Substitutions in a minibinder designed against a Sphingopyxis PRC-barrel protein

The target was a PRC-barrel domain-containing protein from Sphingopyxis.

Target sequence: MRTIMLAALSATLLAACSDANEAAEDRLEKSAETSASVAGPVPAAFGLSEAELLNADIVGAEGKEVGDVAQVLRASDGKVDRLLVEVEGSNPDRYVELPILGLRTVVNGDDTDLATSLTRADLMAMPEVPLPKA

Starting binder sequence: SSEDEKFFKMVLTQVLQVNPELREQFEEFKEKHGEDGFSEEDRKEFREKAREFQDMYQENPDEAEKEFEKFMKEFLKERSQ

Predicted starting complex, target first:
């Protein structure tokens, strides 16, 4: 009885950890989309709305994509000053905060992307941002 | 504030990653003052100035980059004395 309960609890903990990571990323995505919807078409940074920023790729110094914008972050006064970026090809998924200072716009068809002087290796060296748990 | 401190360190770290001259100036600053040599007023002034550069980067990025590097050099120099 108790040994069977311990085995079942262990399996439940593994599934809960995997579901917690996916749930945290889903909450991040939904939170970012909700914020963008509330903000509407009003420019947030670079003449772009929050929705347009969330669609942007981060292009690195070598001209390749180095990350995706996961969230638009604001200072306590409400101005956008940094982005939460998921680093390209990271496993497990690695998120870093990237200041918007020094970023440049790059037009890519109907989309606008953001260029940084940093490489992917530079992003990977930045402090990791843990996703909030429920 | 803690938010101004986090912002300052985040931007400074990024700048030092790509600018060897500023990296050398910062090492000189650290030898004299340690990492805690920037006051809260220094970090607040930095954030206010950084907001101006964010706007300038959007309008004239080449000029903004030149002016931001100049600002960073003076900022570190003034606090190194």
């Amino acid at each position: 009885m108790r040994t069977i309960m311990l085995a079942a609890l262990s399996a439940t903990l593994l599934a809960a950890c995997s579901d917690a990571n996916e749930a945290a990323e889903d909450r991040l995505e939904k939170s970012a989309e909700t914020s963008a919807s509330v903000a509407g078409p009003v420019p947030a940074a670079f003449g772009l709305s929050e929705a347009e920023l969330l669609n942007a790729d981060i292009v690195g110094a070598e001209g390749k994509e180095v990350g995706d914008v996961a969230q638009v972050l604001r200072a306590s006064d409400g101005k956008v000053d940094r982005l939460l970026v998921e680093v390209e090809g990271s496993n497990p998924d690695r998120y870093v905060e990237l200041p918007i200072l020094g970023l440049r716009t790059v037009v890519n068809g109907d989309d606008t992307d953001l260029a940084t002087s940093l490489t992917r290796a530079d992003l990977m060296a930045m402090p990791e941002v843990p996703l909030p748990k429920a | 504030s803690s938010e101004d401190e986090k912002f300052f360190k985040m931007v400074l770290t990024q700048v030092l990653q790509v600018n060897p001259e500023l990296r050398e100036q910062f090492e000189e600053f650290k030898e004299k003052h340690g990492e805690d040599g920037f006051s809260e007023e220094d970090r607040k002034e930095f954030r206010e100035k950084a907001r101006e550069f964010q706007d300038m980067y959007q309008e004239n990025p080449d000029e903004a980059e030149k002016e931001f590097e100049k600002f960073m050099k003076e900022f570190l120099k003034e606090r190194s004395q």

All structures and binding outcomes described here were computational predictions, not measurements.

The first mutant carried V18I in helix 1 of the binder, where valine only grazed target residues S117 and L118. This substitution was predicted to be damaging. Isoleucine sat more firmly against both loop residues, while elsewhere binder R47 lost its salt bridge to target D81 and binder R51 switched from D77 to D81. The closer local fit may not have offset this rearrangement, and the starting design remained the template, the best design so far.

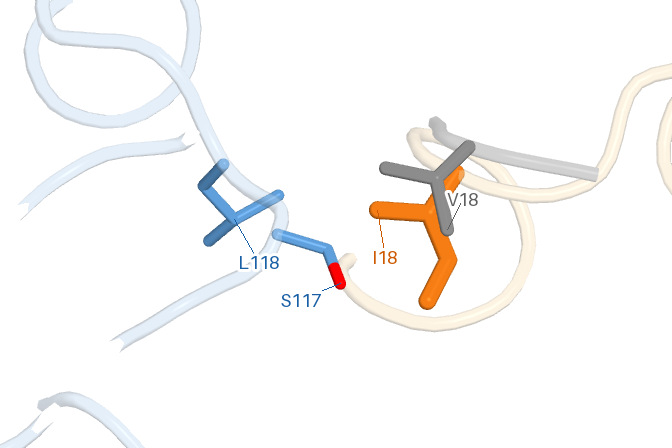
V18I beside target S117 and L118, with the old side chain in gray, the new one in orange and target residues in blue. Here and below, any dashes link polar atoms that lie close in one sampled model; the description keeps to bonds found in a majority of the models.

The next mutant combined F7A and V11I in helix 1. F7 had rested against target D81, and V11 against P99 and L101. The pair was predicted to be severely damaging, and no reliable binding arrangement emerged. Removing the aromatic ring may have left a gap, or the extra methyl group of isoleucine may have crowded the target, but the two effects could not be separated.

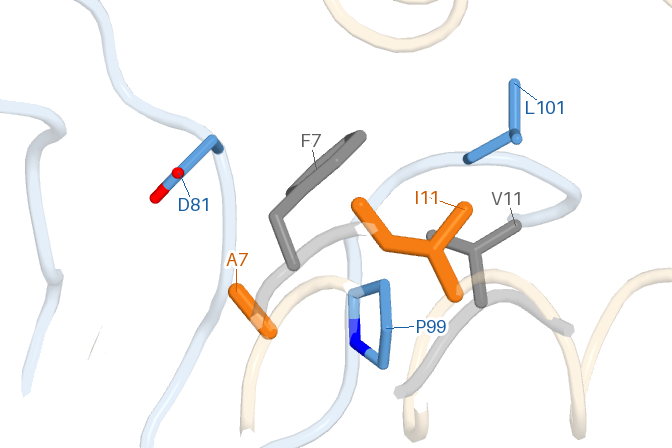
F7A and V11I with target D81, P99 and L101.

In helix 4, P61E was paired with D62E. Both original residues engaged target R104, the proline by close contact and the aspartate through a salt bridge. The prediction was again one of severe damage, with the binder's position left uncertain. Although glutamate can pair with arginine, losing a rigid proline at the start of the helix or lengthening the neighboring acid may have disturbed the local geometry.

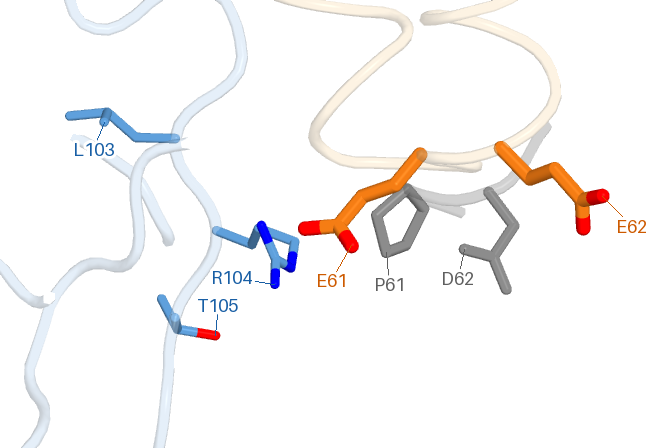
P61E and D62E near target L103, R104 and T105.

E3L and Q14W were then introduced together in helix 1. E3 had touched target A75 and hydrogen-bonded to S76, including its backbone, while Q14 lay against P99 and L118. This combination was predicted to be damaging. Leucine, whose side chain cannot form hydrogen bonds, only brushed S76 and R82. Tryptophan reached additionally to L101 and G102, but binder Q54 lost contact with L101. The lost polar anchoring and the bulky ring were both plausible causes.

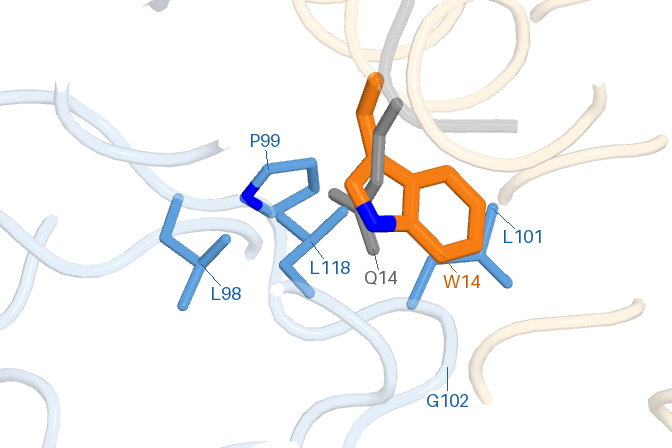
Q14W among target L98, P99, L101, G102 and L118.

Another mutant joined F7M with Q54Y, replacing the ring beside target D81 and a helix 3 glutamine that met I100 and L101. Together they were predicted to be highly damaging, and the complex could not be modelled with confidence. Methionine may have been a poor replacement for the flat ring, or tyrosine too large for the space beside the target loop.

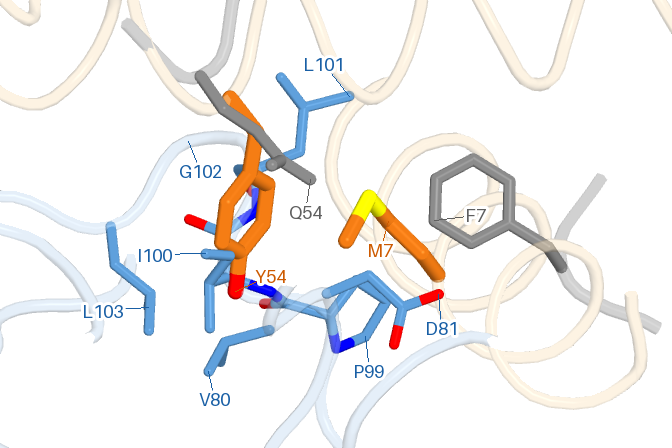
F7M and Q54Y overlaid on the template's pose, with target V80, D81 and P99 to L103.

V11F was examined alone, at the position where valine nestled against target P99 and L101. It was predicted to be severely damaging and yielded no dependable pose. Since both residues are hydrophobic, size was the likely problem. The earlier mutant containing isoleucine here was also consistent with a tight space.

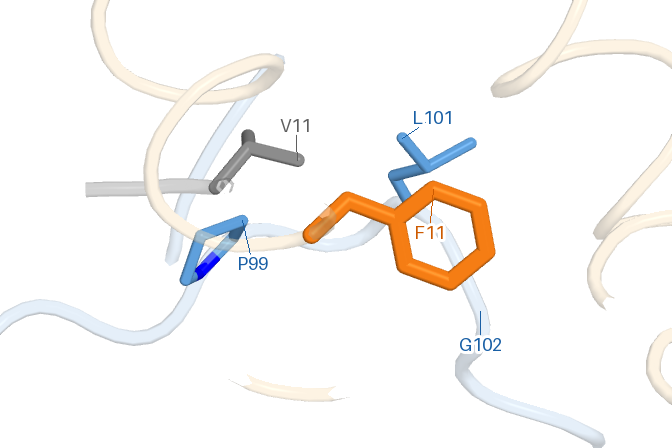
V11F overlaid on the template's pose, with target P99, L101 and G102.

The single substitution E3Q altered the glutamate that bonded to target S76, touched A75 and lay near the like-charged D81. A strongly damaging effect was predicted, with no settled placement of the binder. Glutamine keeps the shape of glutamate and can still form hydrogen bonds, so the negative charge may have mattered. The contacts did not explain why the penalty exceeded that of the mutant containing E3L.

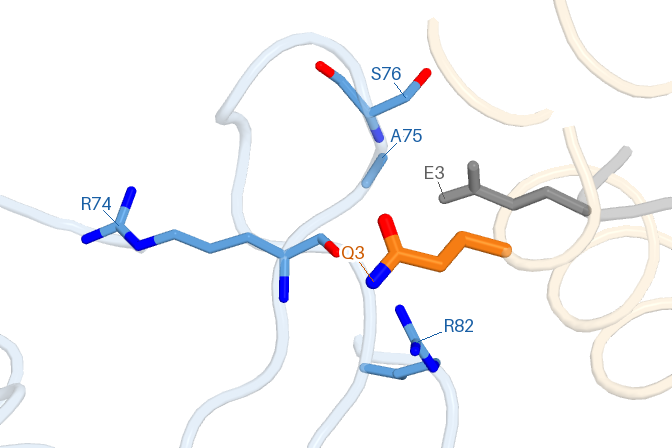
E3Q with target R74, A75, S76 and R82.

E3S was next combined with F53L, changing the same partner of target A75 and S76 along with a helix 3 phenylalanine that made only glancing contact with L101. This mutant was predicted to be damaging. Serine retained a hydrogen bond to the S76 backbone but no longer touched A75, and leucine remained marginal to the interface. Elsewhere, binder Q58 left target F46 for T105, and binder D62 lost its salt bridge to R104. Weaker anchoring at position 3 may have contributed, although F53L could equally have shifted the helices.

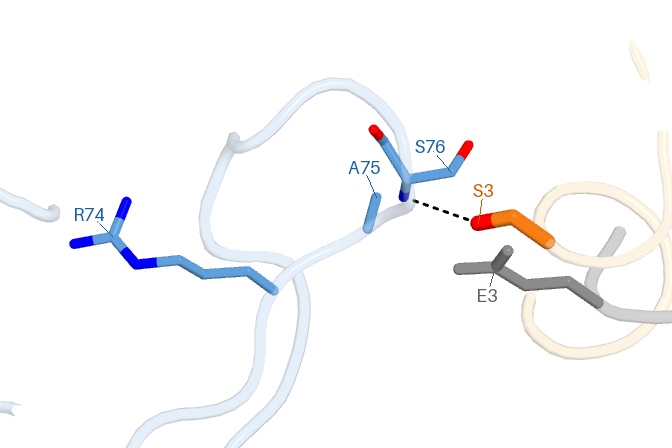
E3S beside target R74, A75 and S76.

Q14V and Q54M replaced two glutamines, the first adjoining target P99 and L118 and the second I100 and L101. The model rated the pair as damaging. Valine kept the same partners, whereas methionine touched D81 and L101 but not I100. Binder F7 also lost contact with D81, and Q17 lost its hydrogen bond to the backbone of target D122. The added hydrophobicity apparently did not compensate for these losses.

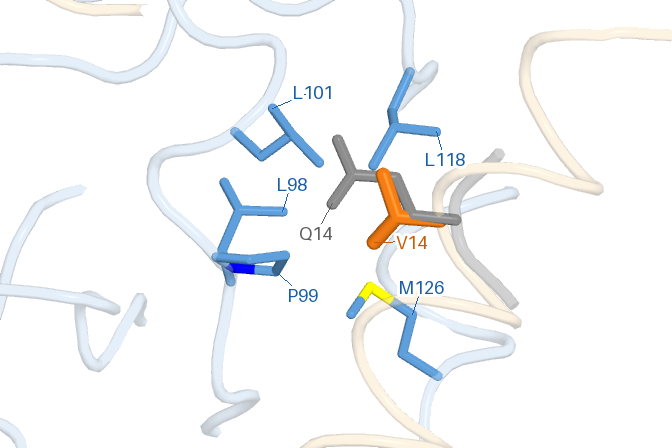
Q14V with target L98, P99, L101, L118 and M126.

V11F was then tested with F53Y, altering the valine against target P99 and L101 and the phenylalanine at the edge of L101. The predicted result was severely damaging, and the binder found no credible position. V11F alone had behaved similarly, so crowding at position 11 was a sufficient explanation and little could be learned about the tyrosine.

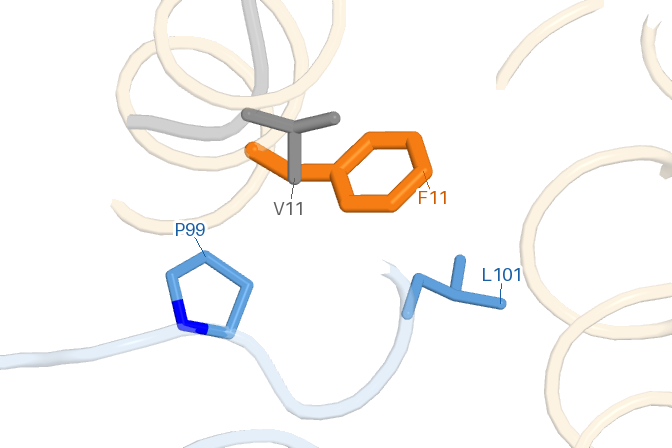
V11F beside target P99 and L101.

The following mutant carried T13I in helix 1 and Y57Q in helix 3. T13 had no consistent target partner, while Y57 leaned on L101 and G102. This pair was predicted to be advantageous and became the template. Isoleucine reached target P127, and glutamine touched F46 and L101 while hydrogen-bonding to the backbone of I100 and G102. Binder Q14 also gained a hydrogen bond to the L101 backbone. Loops often expose backbone groups that a glutamine amide can satisfy, and proline offers a nonpolar surface suited to isoleucine, so either substitution could have supplied the gain.

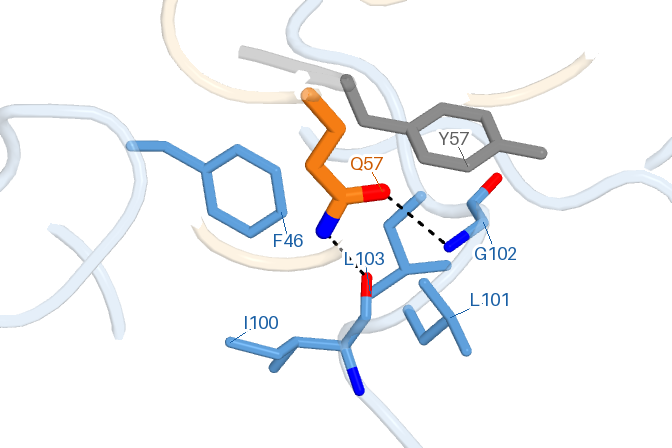
Y57Q with target F46 and the loop from I100 to L103.

On this new template, M10S shortened a helix 1 methionine that spanned target R82, E97 and P99. The substitution was predicted to be damaging. Serine reached only P99, and hydrogen bonds were lost between binder E3 and target S76 and between binder Q54 and the V80 backbone. A small polar side chain probably left this stretch of the target's strands poorly covered, and methionine was retained.

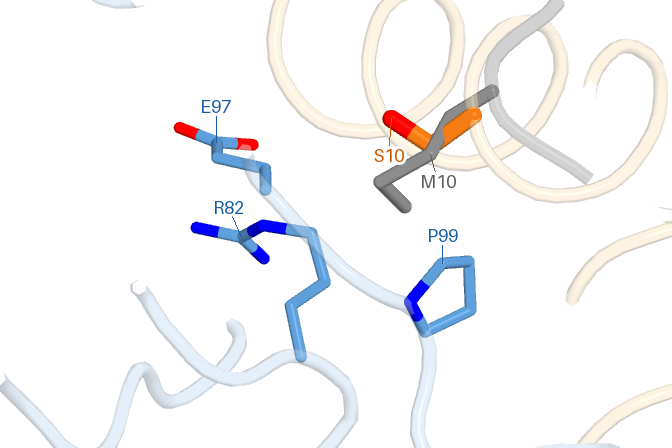
M10S facing target R82, E97 and P99.

K6H was then paired with Q54I. In the template, K6 in helix 1 formed a salt bridge with target E97 but lay close to the positively charged R82. Q54 bonded to the V80 backbone and touched D81, I100 and L101. An advantageous effect was predicted, and both substitutions were carried forward. Histidine lay against E97 and hydrogen-bonded to it, while isoleucine confined its contacts to I100 and L101. Binder M10 no longer met R82 or E97. The gain may have come from relieving repulsion with a largely neutral histidine, from matching a compact hydrophobic residue to the nonpolar loop side chains, or from both.

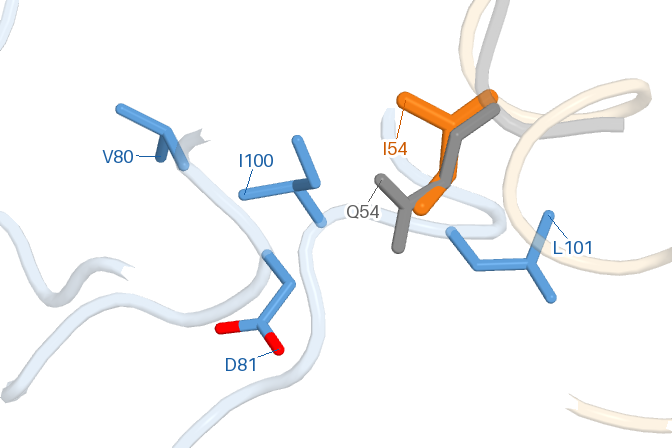
Q54I with target V80, D81, I100 and L101.

Q17R in helix 1 was combined with R47F in helix 3. Q17 had contacted target L118 and D122 and hydrogen-bonded to the D122 backbone, whereas R47 only skimmed A75 and S76. The mutant was predicted to be severely damaging. Arginine formed a salt bridge with D122 but gave up the backbone bond and L118, and phenylalanine found no lasting partner. Binder E3 also lost its contact with A75 and its bond to the S76 backbone. New charge pairs, including one between binder D55 and target K79, seemed unable to replace these interactions.

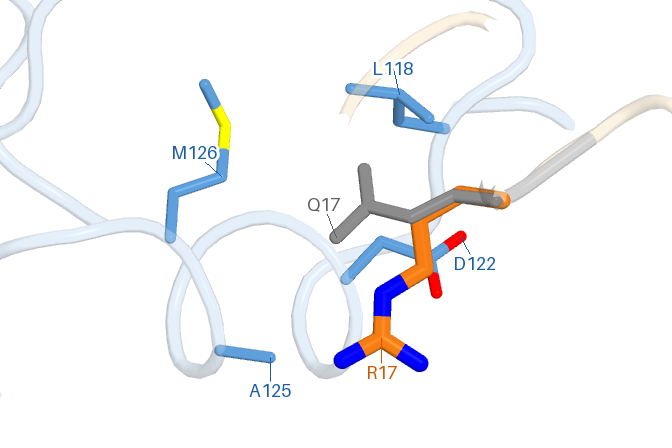
Q17R with target L118, D122, A125 and M126.

R43Y changed a helix 3 arginine that had no persistent contact with the target. It was predicted to be advantageous and was adopted into the template. Tyrosine likewise stayed clear of the target, so the contacts did not explain the improvement. An indirect effect on the binder's own fold or charge was possible.

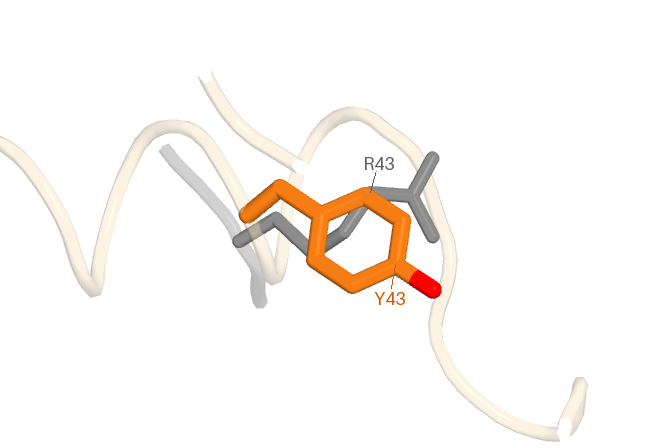
R43Y, with no target residue close enough to be drawn.

M10S was revisited in this template, where the methionine now rested on target P127. Once more, it was predicted to be damaging. Serine touched P99 instead, and binder E3 exchanged its interactions with A75 and S76 for a salt bridge to R82. In both backgrounds, therefore, shortening M10 loosened the hold of E3 on S76, suggesting that methionine helped to position helix 1.

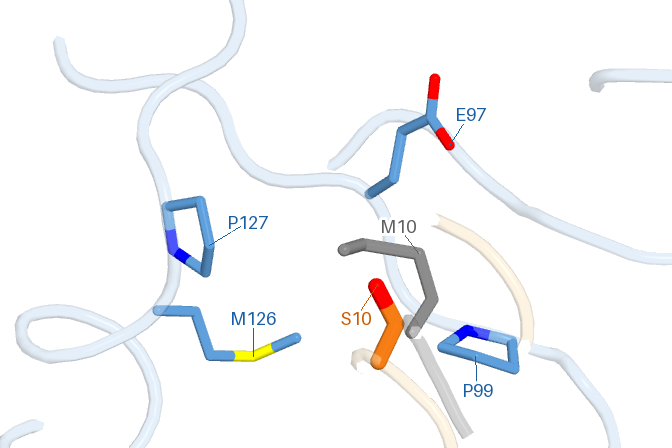
M10S with target E97, P99, M126 and P127.

The best design overall was thus the template carrying K6H, T13I, R43Y, Q54I and Y57Q. It was predicted to be far better than the starting design, and its interface was modelled with confidence.

Final binder sequence: SSEDEHFFKMVLIQVLQVNPELREQFEEFKEKHGEDGFSEEDYKEFREKAREFIDMQQENPDEAEKEFEKFMKEFLKERSQ

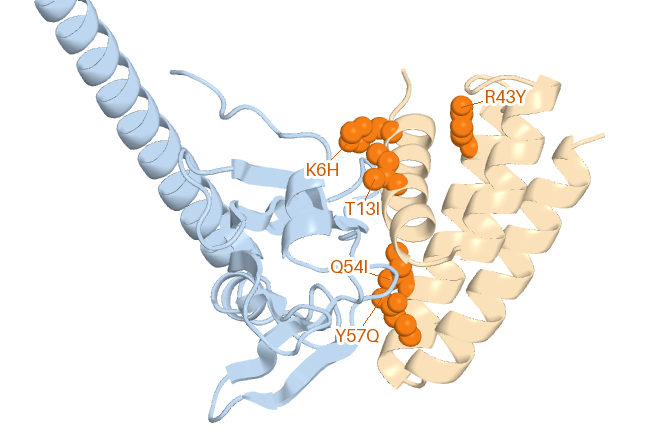
The final complex, with the target in pale blue, the binder in pale orange and the side chains that differ from the start as orange spheres.

Taken together, the predictions favored a binder that surrounded target residues P99 to G102 with compact hydrophobic side chains and amides able to bond to the backbone. Binder V11 and I54 filled the first role, supported by F68 against L101, and Q14 and Q57 filled the second. Along helix 1, the favored design placed glutamate at position 3 against target S76, histidine at 6 against E97, an aromatic ring at 7 over D81 and R82, methionine at 10 and isoleucine at 13 against P127, and glutamine at 17 against the D122 backbone. In helix 4, it kept P61 and the acidic D62 and E65 around target R104. Tyrosine was preferred to arginine at position 43, away from the interface.

The clearest changes to avoid, each tested alone, were an aromatic ring at position 11, glutamine at 3, serine at 10 and isoleucine at 18. Evidence at the other interface positions came from paired substitutions or from contacts alone and was less certain. Extra bulk or an additional salt bridge did not by itself improve predicted binding, particularly where existing hydrogen bonds to the target were lost.